# Fitting a minibinder to a tetratricopeptide repeat

Let's begin with a tyrosine. It sat on a helix of our target, a tetratricopeptide repeat from Flavobacteriales, and offered a binder both an aromatic ring to lean on and a hydroxyl for hydrogen bonding. Every structure and binding effect here was predicted by computation, and none was measured.

The target sequence: MSETCMNHIKNYWESLTTDANQFFHKKNFTEALIGYKNAMYRAEVLNNNLSDCLRLHIPFMQIYIISCNNLSNTYKELQRYNDVINIMERCIYYLLRLMTNHICNTEEVQRELQKTYINYVCFLEKYDTEKFHKNLLYKTIKEKVEQNKLEKLSRKHIQYN

The starting minibinder, 81 residues long: SKELVKVFNELFKILLTAVLKGLKGDPEERKELAEWMNEEQLKAIDSSKLNKKEKEFLYRNAKAYLHIYNRFTEMLAEEEQ

Backbone model:
């Protein structure tokens, strides 16, 4: 992709994010969400062109993380907590994938991954402990992959709950 | 508590180990690493001197790590197809 096209995508991401930030500050979370979703799409396009981002010094990882954080904060304000969980998980998978390709500094990616995971777990504890507990317990009960190990895990989980 | 943070960080390190080894493995090795990761995380929690509420929090974390790992390895397998 050309330098002109890549720079337009980056600049459009900045413009969409800036405009959505204004809606967010005015508590217009519905309009902020529309803007942040459009910005996330541009972040994804940049991340599908990593060789061009490296050549042009476009900070594709920070752009993606900022976009995820903006979406998650907006979903929180809209009380769409399943969407918060989904976007946080998407960010975790993105960072794990970056670790696999060694394009970024591994220590930097690990730091961002740990920060994202801490936020994810803290949100799960705050949002709905009963929903989180039911999902893990239900999955454990349904998945009888190794009978003695899973039985021990389920017993310990039940014992502490 | 210092013990809780220590064990929490150990669970994260166990995840990273499983991910990095799984990248070099095949789908069967990735399944074995999922089991290894889960066992190591549970051992770390069980051997700790944490109270019941702290251990319950960490057991929930261990299941979240297993969910994340399994979803990630599914994504890797789809790309290799």
């Amino acid at each position: 992709m050309s330098e002109t096209c890549m720079n337009h995508i980056k600049n459009y991401w900045e413009s969409l994010t800036t405009d959505a930030n204004q809606f967010f500050h005015k508590k217009n979370f519905t309009e902020a969400l529309i803007g942040y979703k459009n910005a996330m799409y541009r972040a994804e396009v940049l991340n599908n062109n990593l060789s061009d981002c490296l050549r042009l010094h476009i900070p594709f990882m920070q752009i993606y993380i900022i976009s995820c954080n903006n979406l998650s904060n907006t979903y929180k304000e809209l009380q769409r907590y399943n969407d918060v969980i989904n976007i946080m998980e998407r960010c975790i998978y993105y960072l794990l994938r970056l670790m696999t390709n060694h394009i970024c500094n591994t220590e930097e990616v690990q730091r961002e991954l740990q920060k994202t995971y801490i936020n994810y777990v803290c949100f799960l504890e705050k949002y709905d402990t009963e929903k989180f507990h039911k999902n893990l317990l239900y999955k454990t009960i349904k998945e009888k992959v190794e009978q003695n190990k899973l039985e021990k895990l389920s017993r310990k989980h039940i014992q502490y709950n | 508590s210092k013990e809780l943070v220590k064990v929490f960080n150990e669970l994260f390190k166990i995840l990273l180990t499983a991910v990095l080894k799984g990248l070099k493995g095949d789908p069967e090795e990735r399944k074995e690493l999922a089991e290894w990761m889960n066992e190591e995380q549970l051992k770390a929690i069980d051997s700790s001197k944490l109270n019941k509420k702290e251990k319950e929090f960490l057991y929930r974390n261990a299941k979240a790590y297993l969910h994340i790992y399994n979803r990630f390895t599914e994504m890797l397998a789809e790309e290799e197809q």

That tyrosine was the target's Tyr117, and the binder's Phe8, Asn61, Tyr65 and Ile68 gathered around it. The binder met the target mainly through its first and third helices. Each mutant was made from the best design so far, which I'll call the template, and was judged against it.

## 1. Ile68 to Phe

With Ile68 to Phe, the binder's predicted association with the target deteriorated sharply. In the template, this third-helix isoleucine sat among the target's Ile92, Tyr93, Tyr117 and Tyr120. The mutant could not be placed reliably on the target. Phenylalanine is also hydrophobic, so the likely trouble was shape, with a broad, rigid ring replacing a compact branched chain.

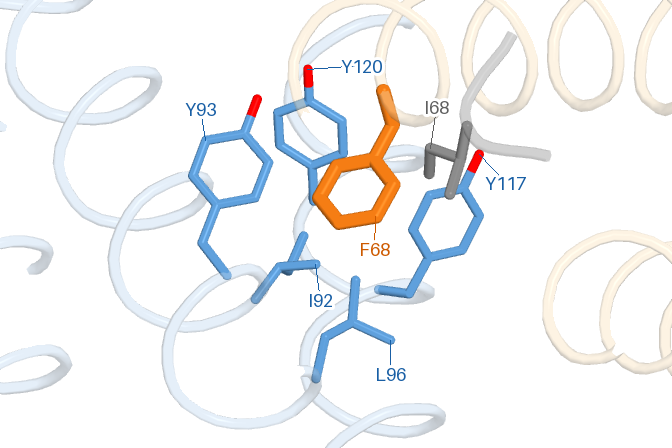
Ile68 to Phe, with the old side chain in gray, the new one in orange, and the target's Ile92, Tyr93, Leu96, Tyr117 and Tyr120 in blue. In every panel, a dashed line is a polar contact in that particular model; the text goes by what most predictions agree on, which may be fewer bonds.

## 2. Leu16 to Val

Following Leu16 to Val, the complex was predicted to be more stable. Leucine, on the first helix, had rested against the target's Met99 and Gln110, and valine kept those partners. The binder shifted, however, and its Val19 now reached Met99 as well. A shorter hydrophobic side chain may have let the helix settle more comfortably. This mutant became the template.

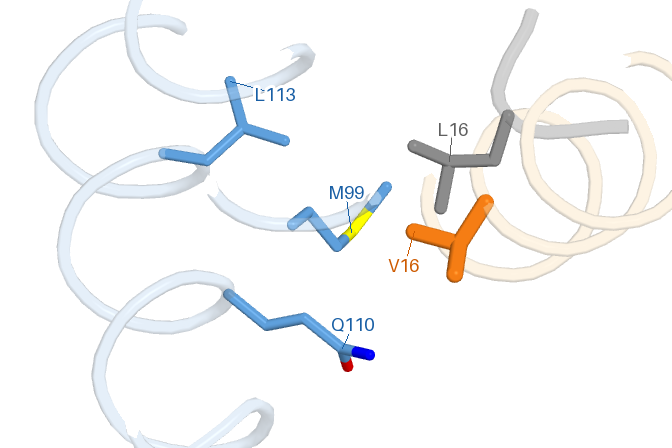
Leu16 to Val, beside the target's Met99, Gln110 and Leu113.

## 3. Ile68 to Tyr

Against the target, the Ile68 to Tyr mutant was computed to perform far worse than the template. Isoleucine had been nestled against the target's Ile92, Tyr117 and Tyr120, and with tyrosine no dependable arrangement emerged. As with phenylalanine, the ring probably fitted poorly, and it now carried a hydroxyl that would need a partner if buried.

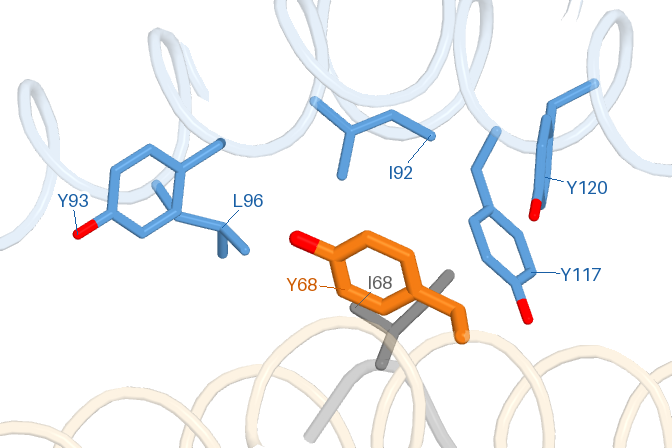
Ile68 to Tyr, among the target's Ile92, Tyr93, Leu96, Tyr117 and Tyr120.

## 4. Val16 to Lys

Versus the template, the Val16 to Lys mutant was predicted to be much the weaker binder. Valine had touched the target's Met99 and Gln110, whereas the mutant's position was uncertain. Lysine is long and charged, and pressing it against methionine would cost it some of its surrounding water. Taken with leucine and valine, it suggested a preference for something small and nonpolar. Val16 stayed.

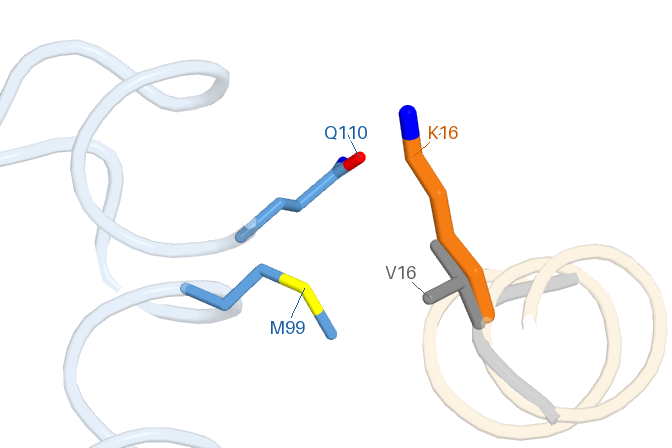
Val16 to Lys, laid onto the template's pose near the target's Met99 and Gln110.

## 5. Asn70 to Asp

In the Asn70 to Asp mutant, predicted recognition of the target was far poorer than in the template. Neither side chain at this third-helix position made lasting contact with the target. Elsewhere, the binder's Asn61 gained packing against the target's Tyr117. The swap added a negative charge with little change in shape, but the contacts did not explain the loss.

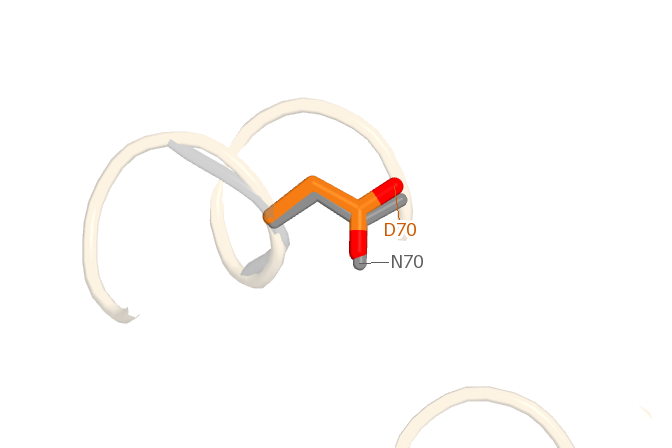
Asn70 to Asp, with the old binder laid onto the new pose and no target residue near enough to draw.

## 6. Phe12 to Tyr

With Phe12 to Tyr, the modelled association fell off steeply. The phenylalanine, on the first helix, had lain against the target's Gln110, Leu113 and Gln114. Adding just a hydroxyl left the binder without a convincing placement. I would infer that the ring's surroundings had little room for a polar tip, or no suitable partner for one.

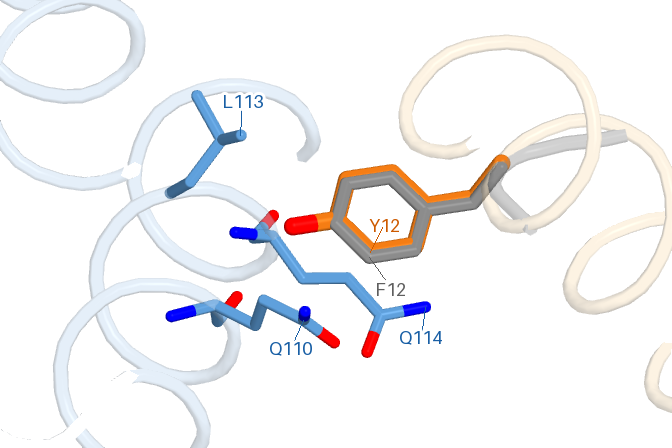
Phe12 to Tyr, superimposed on the template's pose beside the target's Gln110, Leu113 and Gln114.

## 7. Ile68 to Met

Following Ile68 to Met, the computed complex was much less stable. Isoleucine's fit against the target's Ile92, Tyr117 and Tyr120 gave way to an uncertain arrangement. Methionine is nonpolar and flexible, so avoiding a ring was evidently not enough. Like phenylalanine and tyrosine, it reaches farther than isoleucine and lacks the branch next to the backbone, and either difference could have mattered.

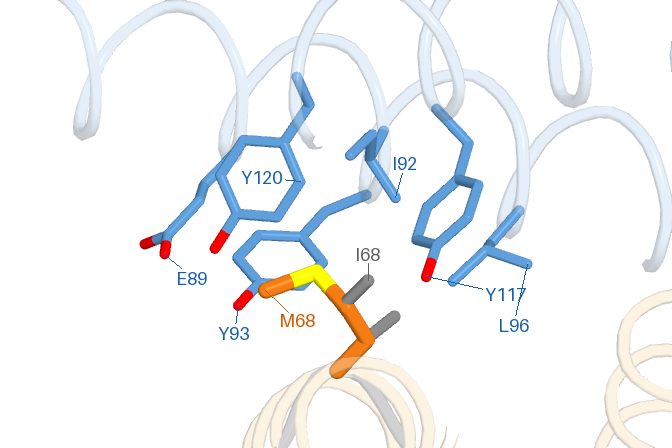
Ile68 to Met, laid onto the template's pose among target residues including Ile92, Tyr93, Tyr117 and Tyr120.

## 8. Phe12 to Lys

Against the target, the Phe12 to Lys mutant fared far worse than the template in the prediction. The ring had covered the target's Leu113 and the neighboring Gln110 and Gln114, and without it no trustworthy complex appeared. Lysine's slender chain probably could not replace that flat surface, and, like tyrosine, it brought a polar end toward a leucine.

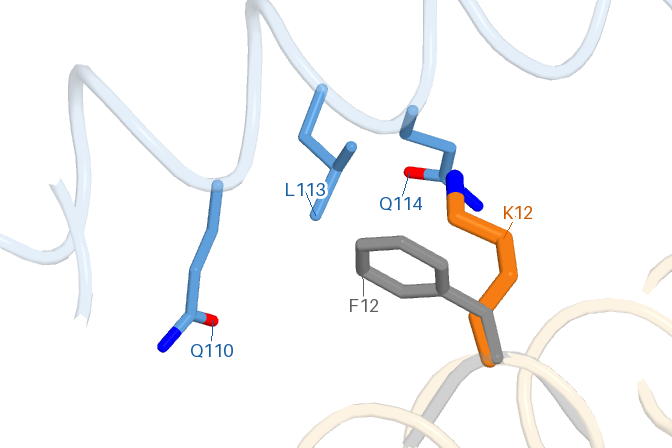
Phe12 to Lys, overlaid on the template's pose with the target's Gln110, Leu113 and Gln114.

## 9. Asn61 to Val

Versus the template, the Asn61 to Val mutant was expected to bind far more weakly. Asn61, on the third helix, had hydrogen bonded to the target's Tyr117 through both side chain and backbone. The mutant found no well-defined position. Valine's side chain cannot hydrogen bond, so the swap plausibly deprived the tyrosine's hydroxyl of a partner. More hydrophobic surface need not help where the target presents a polar group.

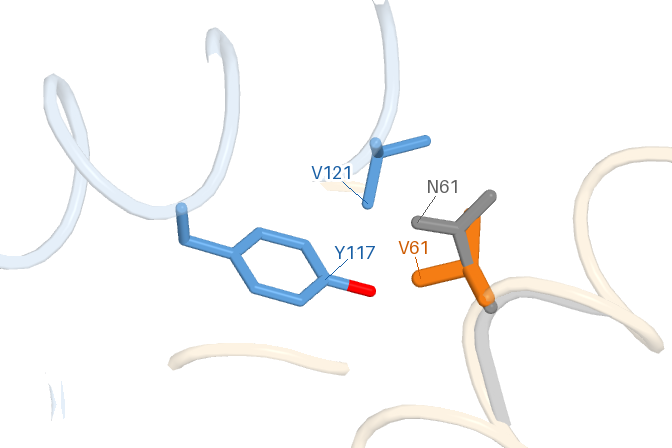
Asn61 to Val, laid onto the template's pose next to the target's Tyr117 and Val121.

## 10. Asn70 to Gln

In the Asn70 to Gln mutant, computed recognition fell far below the template's. Glutamine kept the amide and lengthened the chain by a carbon. The binder shifted, yet position 70 had no steady partner on the target before or after. Again the contacts gave no explanation, though the aspartate and glutamine results together hinted at a role for asparagine within the binder itself.

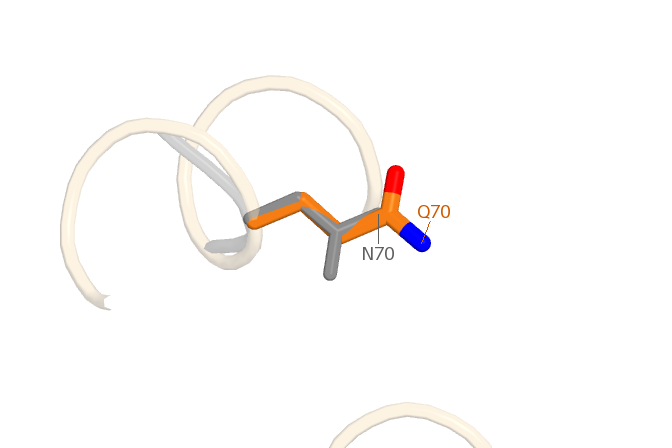
Asn70 to Gln, with the old binder overlaid on the new pose and no target residue within drawing distance.

## 11. Phe72 to Asp

With Phe72 to Asp, the predicted association deteriorated badly. This third-helix ring had spread across the target's Leu96, Arg97 and Thr100. You might imagine aspartate pairing with that arginine, but the mutant gave no reliable structure to support the idea. A short, charged side chain presumably could not make up for the lost cover over Leu96.

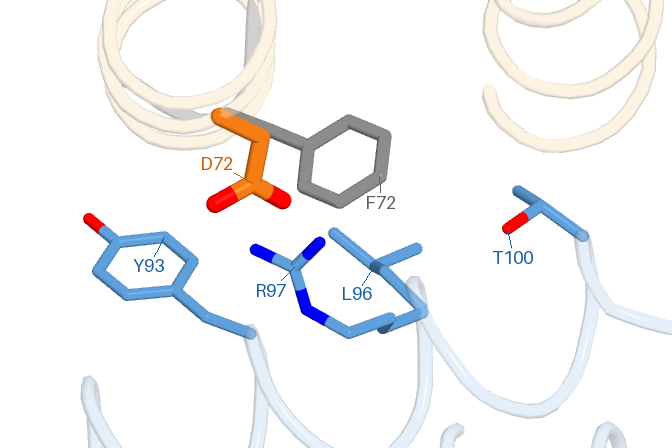
Phe72 to Asp, placed on the template's pose by the target's Tyr93, Leu96, Arg97 and Thr100.

## 12. Phe8 to Glu

Following Phe8 to Glu, the modelled complex was far less stable. Phe8, early in the first helix, had leaned on the target's Tyr117 and Ile118, and with glutamate it was unclear where the binder would sit. The swap likely carried a double cost, removing aromatic packing and setting a charge against a largely nonpolar patch.

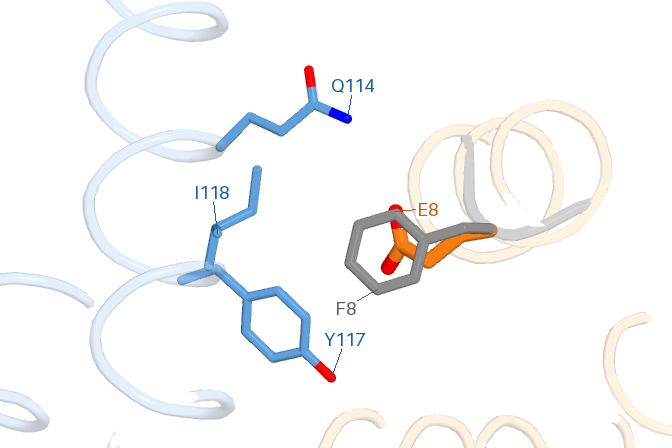
Phe8 to Glu, laid onto the template's pose near the target's Gln114, Tyr117 and Ile118.

## 13. Phe12 to Gly

Against the target, the Phe12 to Gly mutant was predicted to do far worse than the template. Glycine left no side chain to meet the target's Gln110, Leu113 and Gln114, and the binder's placement became unreliable. Glycine can also loosen a helix, but since tyrosine and lysine lost too, the simplest reading was that this spot needed a fully nonpolar ring.

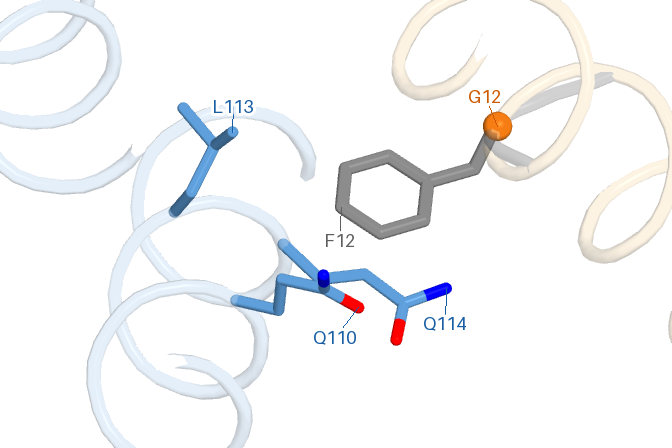
Phe12 to Gly, superimposed on the template's pose with the target's Gln110, Leu113 and Gln114.

## 14. Leu15 to Phe

Versus the template, the Leu15 to Phe mutant was predicted to be much the stronger binder. Leucine, on the first helix, had made no consistent contact, whereas phenylalanine reached the target's Leu96. The binder's Phe72 also picked up the target's Tyr93, while Asn61 gave up its backbone hydrogen bond to the target's Tyr117. The larger ring probably filled unused space at the hydrophobic interface, outweighing that loss. This mutant, still carrying Val16, became the template.

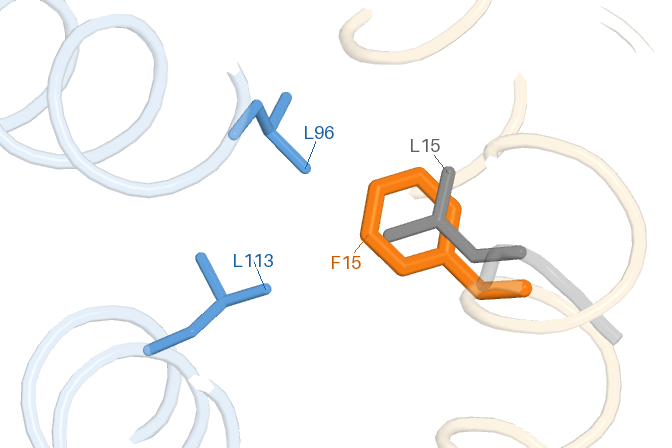
Leu15 to Phe, beside the target's Leu96 and Leu113.

## 15. Val19 to Tyr

In the Val19 to Tyr mutant, modelled recognition was far poorer than in the template. Valine, on the first helix, had touched the target's Leu96 and Met99, but tyrosine kept only Leu96, and the binder moved.

The changes spread to the third helix. There, Ile68 lost the target's Ile92, Arg71 traded the target's Tyr93 for a salt bridge with Glu89, and Phe72 left the target's Arg97 for Glu89 and Ile92. The bulky ring seemed to have pushed the binder into a poorer fit, despite the new contacts.

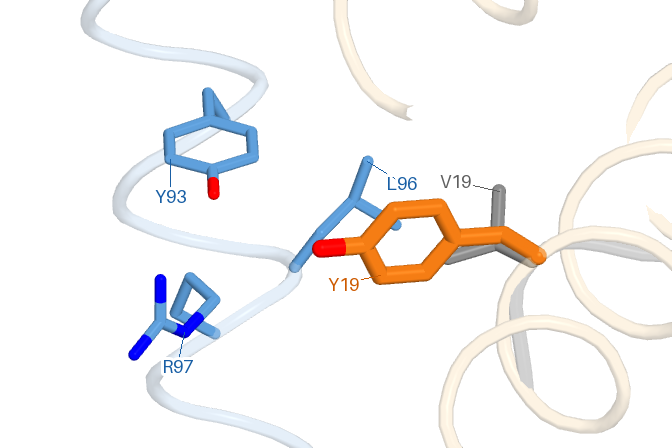
Val19 to Tyr, with the old binder laid onto the new pose near the target's Tyr93, Leu96 and Arg97.

## The best design and what this target wants

The best design combined Leu16 to Val with Leu15 to Phe, and its predicted binding was far better than that of the start.

Its sequence: SKELVKVFNELFKIFVTAVLKGLKGDPEERKELAEWMNEEQLKAIDSSKLNKKEKEFLYRNAKAYLHIYNRFTEMLAEEEQ

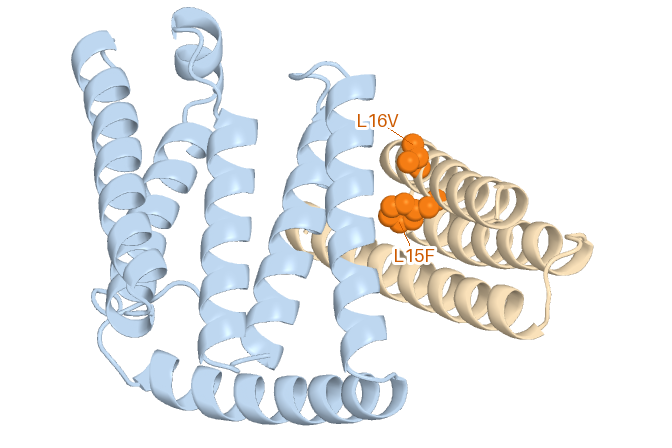
The whole final complex, with the target in pale blue, the binder in pale orange, and the side chains that differ from the start as orange spheres.

So what should you take away? The predictions favored nonpolar side chains closely matched in size to their sites. On the binder's first helix, that meant phenylalanine at 8 against the target's Tyr117 and Ile118, at 12 against Leu113 and Gln114, and at 15 against Leu96, followed by small valines at 16 and 19 beside Met99.

On the third helix, they favored Asn61 as a hydrogen-bonding partner for the target's Tyr117, compact Ile68 against the target's Ile92, Tyr117 and Tyr120, and Phe72 across its Tyr93, Leu96 and Arg97. Salt bridges from the binder's Arg60 and Glu79 to the target's Glu125 and Arg97, respectively, flanked this core, though no swap tested them.

The predictions argued against charges at binder positions 8, 12, 16 and 72, a hydroxyl or a missing side chain at 12, longer or aromatic replacements at 68, tyrosine at 19, and valine at 61. They also favored keeping Asn70, even though it made no steady contact with the target.